# A nanobody against an Inovirus Gp2 family protein

The target is an Inovirus Gp2 family protein from Pseudoalteromonas.

Target sequence: MPSQLVQKLKDKYGVEVHYQKLSEESYIALEIMNFPSGYYYDIIKATLKQLDVMLCKFSKVLVLRLDLRLEQYSKDNKVVSQFINSIQKKIKNTYGEFAYIWVREQNKADKQHYHIAYFFNGHKIIHPSKVISLIQAGWFKASAGGTLYVPEHCFYQLFINQPNFYDNFKEAVYRLSYLAKCYSKRRVSQSVKNYSSSRLEYNEGS

Starting nanobody, numbered sequentially like the target: QVQLVESGGGLVQAEGSLRLSCLVSGDADFTGPMGWYRQAPGKQREFVARISFLLHRTYADSVRGRFTISKDNSKKTLYLQMGSLQPEDTAVYYCRLKDDIIYWGQGTQVTVSS

All structures and outcomes here are computational predictions, and no effect on binding has been measured experimentally.

## CDR1, CDR2 and the target helices

The first variant changes S to V at position 52 and R to M at position 57, and ranks far lower than the starting design. It yields no reliable binding mode. Binder S52 hydrogen-bonds to target D52, which valine's side chain cannot do, while binder R57 only grazes target S23. The missing hydroxyl is therefore the likelier cause.

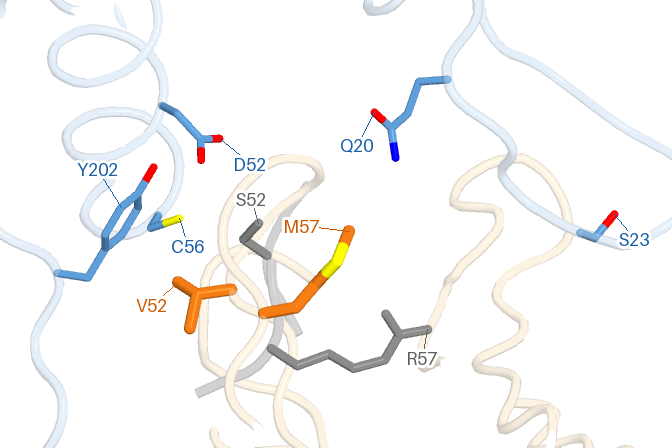
Edits S to V at 52 and R to M at 57 near target S23 and D52, with old side chains gray, new ones orange and target residues blue. Throughout, dashed lines are the polar contacts of just the one model drawn; a bond that most other predictions lack is treated as absent in the text.

With T to N at position 31 and L to G at position 55, predicted binding is improved. Binder residue 31 moves from target Y166 to F165, and residue 55 largely releases target L22. Neighboring binder L54 gains a backbone hydrogen bond to target Q20, perhaps because glycine lets CDR2 bend more freely. This variant becomes the running best.

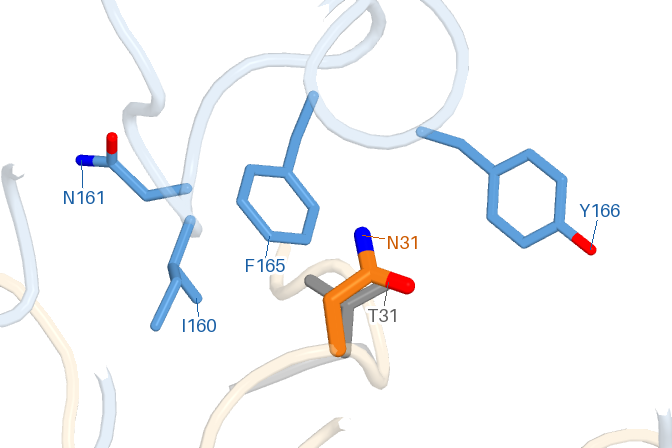
The edit T to N at 31, beside target F165 and Y166.

Changing D to N at position 29, K to L at position 98 and D to A at position 99 is computed to be favorable. Binder N29 hydrogen-bonds to target I160, N161 and Y166, where aspartate made only glancing contact. In CDR3, L98 trades lysine's hydrogen bonds for packing against target C56, F58, S59 and I160, a largely nonpolar surface suited to leucine. Binder A99 adds a backbone bond to target S59. All three edits are carried forward, their individual shares unknown.

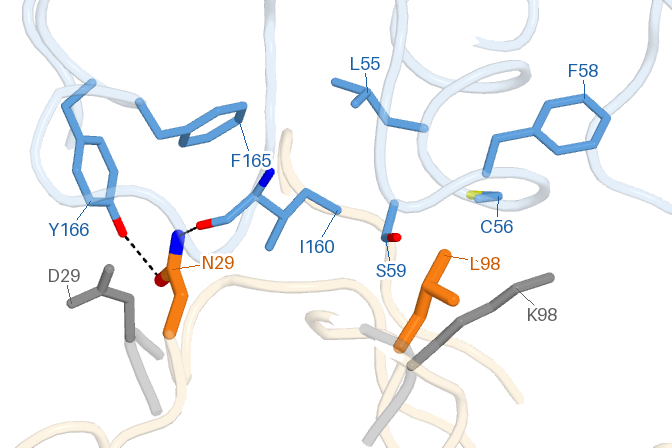
Edits K to L at 98 and D to N at 29, with target C56, F58, I160 and Y166.

The next variant combines D to S at position 27, N to D at position 31, L to F at position 54 and L to K at position 98. It ranks far below the running best. Binder F54 still lies against target L48 and F169 but lacks the backbone bond to Q20, and binder S27 loses its bond to target N161. Binder D31 stays bonded to target Y166. Lysine at 98 gives up leucine's packing for bonds to the target backbone, plausibly a poor exchange.

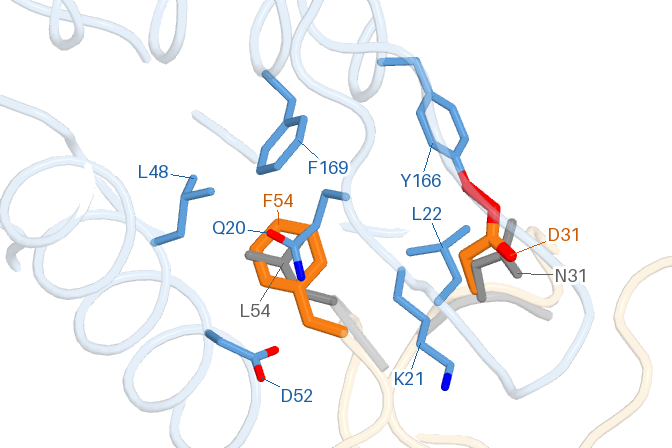
Edits L to F at 54 and N to D at 31, with target Q20, L48, Y166 and F169.

Four edits, N to S at position 29, R to T at position 50, F to R at position 53 and L to F at position 54, are together predicted to be strongly deleterious. The model cannot place this variant with confidence. In the running best, binder F53 nestles among target F165, Y166 and F169, where a charged arginine would probably fit poorly. Shortening binder residues 29 and 50 may also cost their contacts with target I160 and C56, respectively.

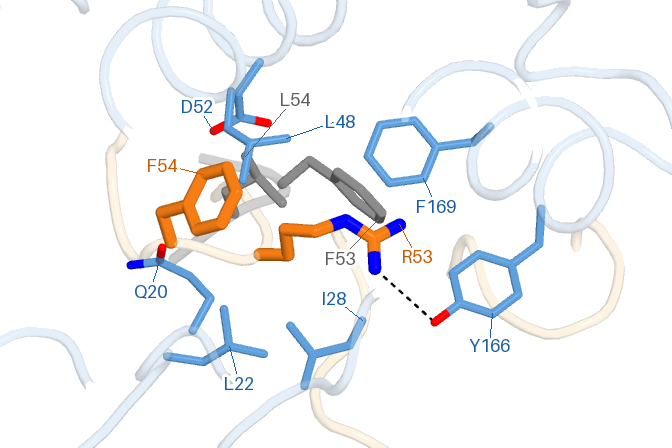
Edits L to F at 54 and F to R at 53, with target L48, D52, Y166 and F169.

## The target loop around I160 and its surroundings

Predicted binding is sharply reduced by N to D at position 29, N to S at position 31, S to T at position 52 and L to I at position 98. Binder T52 preserves the bond to target D52, and S31 finds the backbone of target N161. However, binder D29 loses asparagine's hydrogen bonds, and I98 hardly reaches target C56 and I160. Isoleucine branches closer to the backbone than leucine, so shape may matter here as well as hydrophobicity.

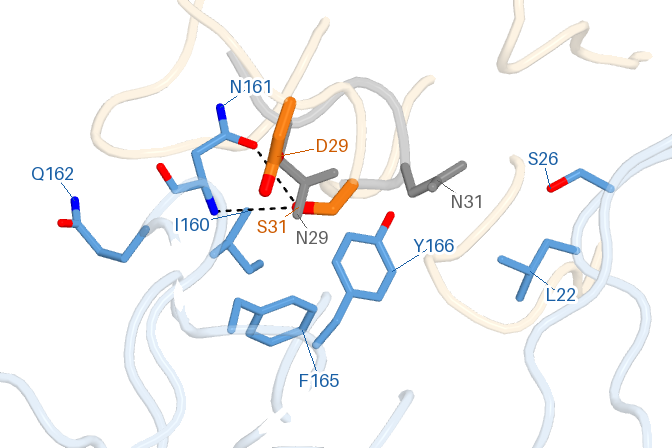
Edits N to D at 29 and N to S at 31, near target I160, N161 and Y166.

Replacing D with N at position 27 and P with R at position 33 is computed to be highly unfavorable. Binder R33 keeps proline's contact with target C56 and adds a bond to its backbone. Yet binder N27 leaves target N161, and binder N29 loses its bonds to target N161 and Y166. Losing proline's rigidity may unsettle CDR1.

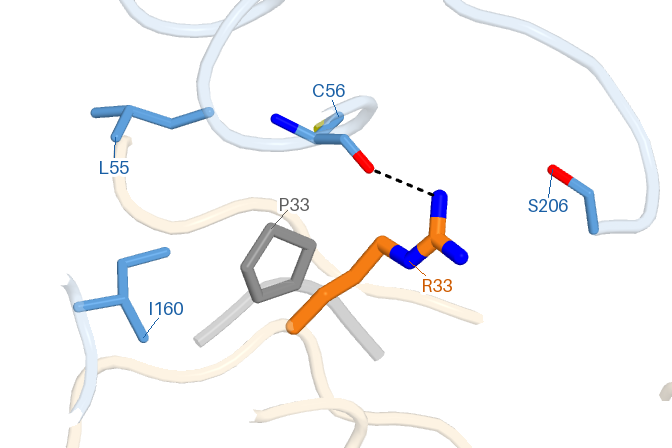
The edit P to R at 33, beside target L55, C56 and I160.

A variant with L to Y at position 54, G to E at position 55, L to F at position 98 and D to T at position 100 ranks much lower. No dependable complex emerges, so explanations are tentative. Aromatic rings may crowd the sites that the binder's leucines fill near target L48 and C56, and glutamate removes glycine's flexibility.

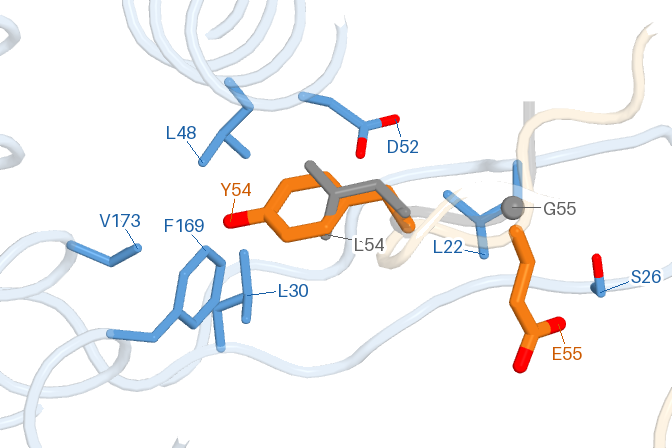
Edits L to Y at 54 and G to E at 55, with target L22, L48, D52 and F169.

The pair N to M at position 29 and T to S at position 58 is predicted to be roughly neutral. Binder M29 keeps the backbone bond to target N161 and lies along N161, Q162 and P163, while binder N31 takes over bonding to the target I160 backbone. Binder S58 retains only slight contact with target Y202. Asparagine at 29 thus appears replaceable when other contacts compensate. The running best stays as it is.

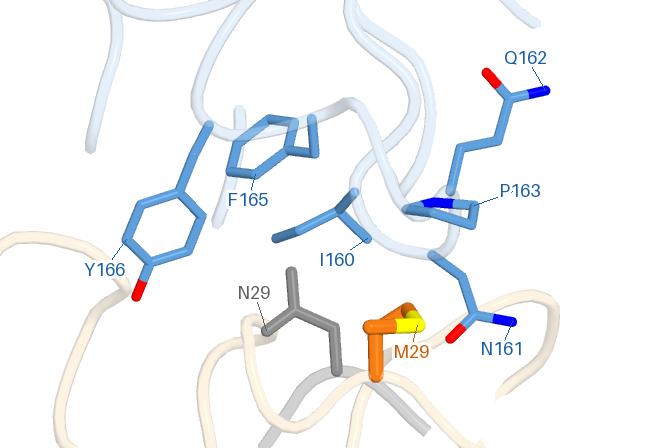
The edit N to M at 29, alongside target N161, Q162 and P163.

## The aromatic cluster and the loops around it

Together, P to I at position 33, F to L at position 53 and D to T at position 100 are predicted to weaken binding greatly. The nanobody shifts on the target. Binder L53 holds target F169 but loses F165 and Y166, I33 moves from target C56 to I160 and F165, and T100 slips off target N161. Leucine may be too small to span the aromatic cluster, although the other edits could also drive the shift.

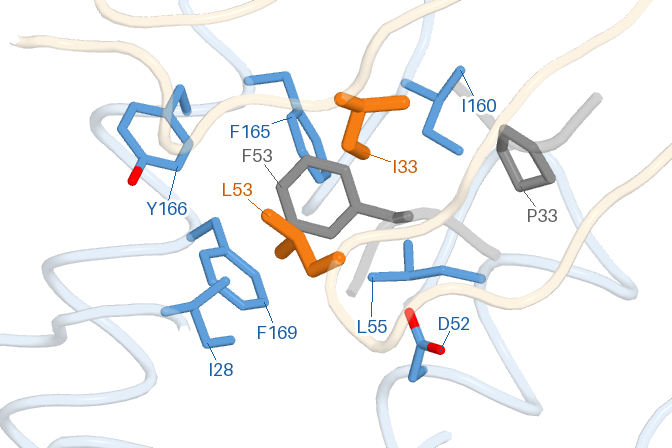
Edits F to L at 53 and P to I at 33, with target I160, F165, Y166 and F169.

With S to N at position 52 and L to I at position 54, the variant falls far down the ranking. Its position on the target is uncertain. Binder S52 and the L54 backbone both hydrogen-bond to target D52 in the running best, and a longer polar group or an earlier branch could distort that arrangement.

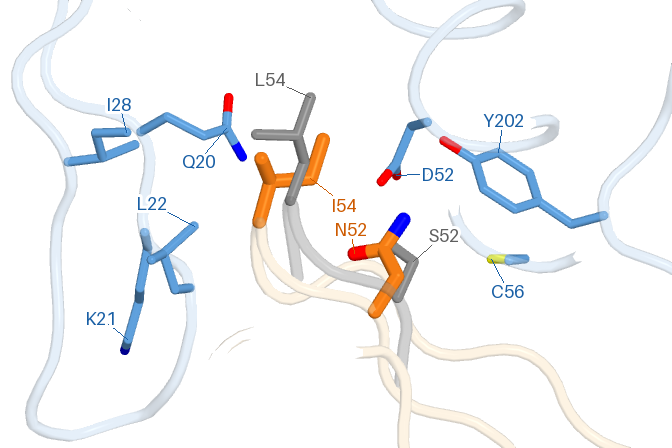
Edits L to I at 54 and S to N at 52 near target Q20, D52 and C56, with the variant laid onto the earlier design's pose.

The combination of A to V at position 28, G to A at position 32, I to G at position 101 and I to V at position 102 is predicted to be beneficial. Binder A32 rests its new methyl group against target I160, and binder F53 extends its contacts to target L22, L55 and I160. Tighter nonpolar packing may explain the gain. Binder V28 merely brushes target N161, and residues 101 and 102 make no lasting contact, so the contacts do not explain any part they play. This is the new running best.

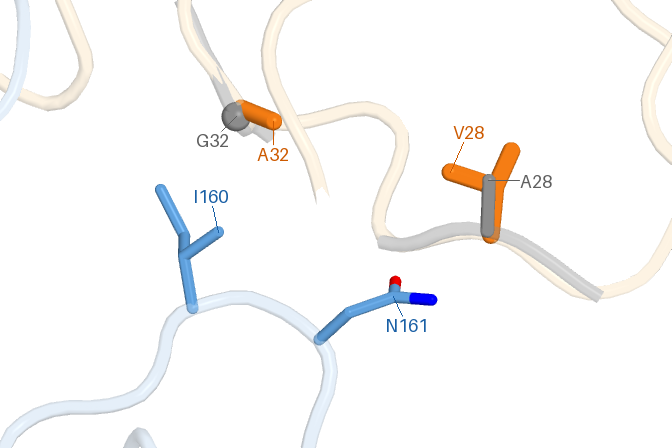
Edits G to A at 32 and A to V at 28, beside target I160 and N161.

## The edges of the interface

Changing G to R at position 55, H to L at position 56 and A to G at position 99 is computed to be very unfavorable. Binder R55 finds no stable partner, although L56 keeps target Y202 and adds L22. Binder G99 retains the backbone bond to target S59 but loses the packing against N161. CDR1 also loses contact with target L22, S26 and I160, suggesting that the disturbance spreads beyond the edited loops.

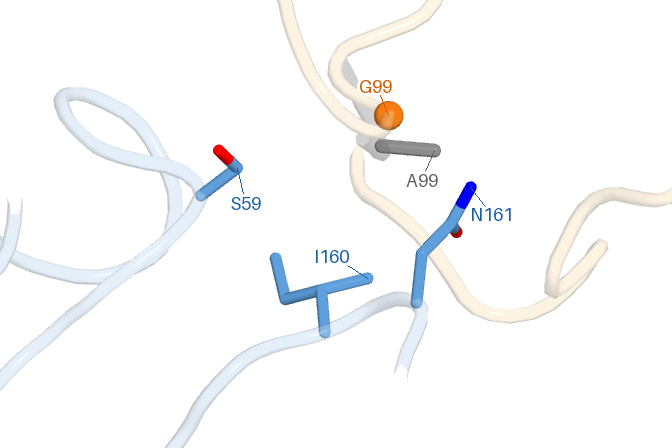
The edit A to G at 99, with target S59, I160 and N161.

Predicted binding is reduced by N to V at position 29, N to L at position 31 and Y to F at position 59. Binder V29 only leans against target N161, and L31 disengages, losing asparagine's bonds to target S26 and Y166. Binder residue 59 stays clear of the target in both forms. New packing by binder F30 against target F165 and Y166 apparently fails to make up for the lost polar contacts.

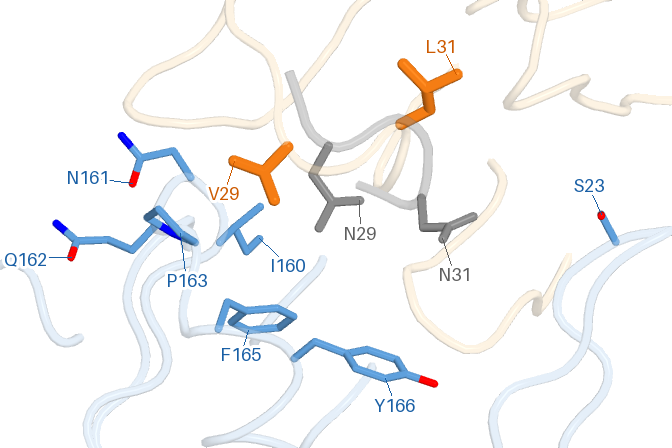
Edits N to V at 29 and N to L at 31, near target I160, N161 and Y166.

A variant carrying V to A at position 28, N to T at position 31 and L to K at position 98 ranks lower than the running best. Neither binder A28 nor T31 holds a persistent contact. Binder K98 again swaps packing for backbone bonds to target C56 and K57. All three edits restore starting residues, which supports their replacements as a group without singling one out.

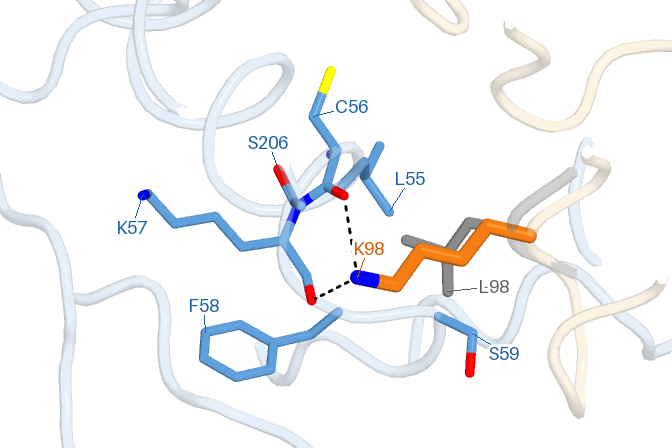
The edit L to K at 98, beside target C56, K57, F58 and S59.

## The interface as a whole

The best design overall is the variant that introduces V28, A32, G101 and V102, and it also inherits N29, N31, G55, L98 and A99. It ranks far higher than the starting nanobody, and its interface is modeled with confidence.

Final sequence: QVQLVESGGGLVQAEGSLRLSCLVSGDVNFNAPMGWYRQAPGKQREFVARISFLGHRTYADSVRGRFTISKDNSKKTLYLQMGSLQPEDTAVYYCRLLADGVYWGQGTQVTVSS

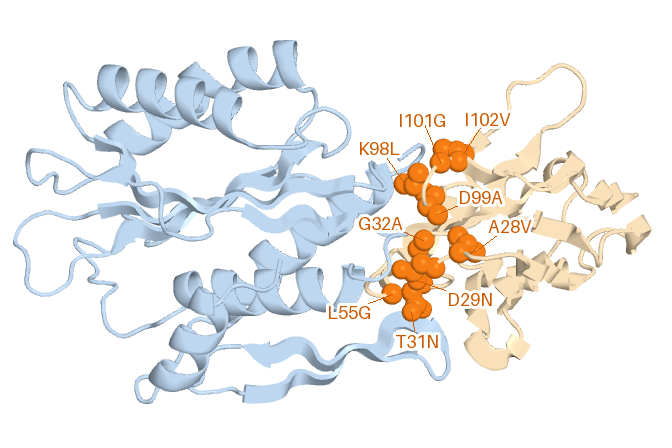
The final complex, with the target pale blue, the binder pale orange and side chains that differ from the start as orange spheres.

The predictions favor a nonpolar core held in place by hydrogen bonds. In CDR2, they favor a small hydroxyl side chain at 52 for target D52, phenylalanine at 53 for target F165, Y166 and F169, leucine at 54 for target L48, and glycine at 55. In CDR1, asparagines at 29 and 31 bond to target Y166 and its surroundings, though methionine at 29 appears tolerable. Compact A32 and P33 meet target I160 and C56. In CDR3, the predictions favor leucine at 98 along target residues 56 to 59, followed by alanine.

They disfavor variants that put charge at binder positions 33, 53, 55 or 98, reshape the leucines at 54 and 98, or make both 29 and 31 nonpolar. Because every variant combines edits, these preferences are inferences from recurring patterns and contacts.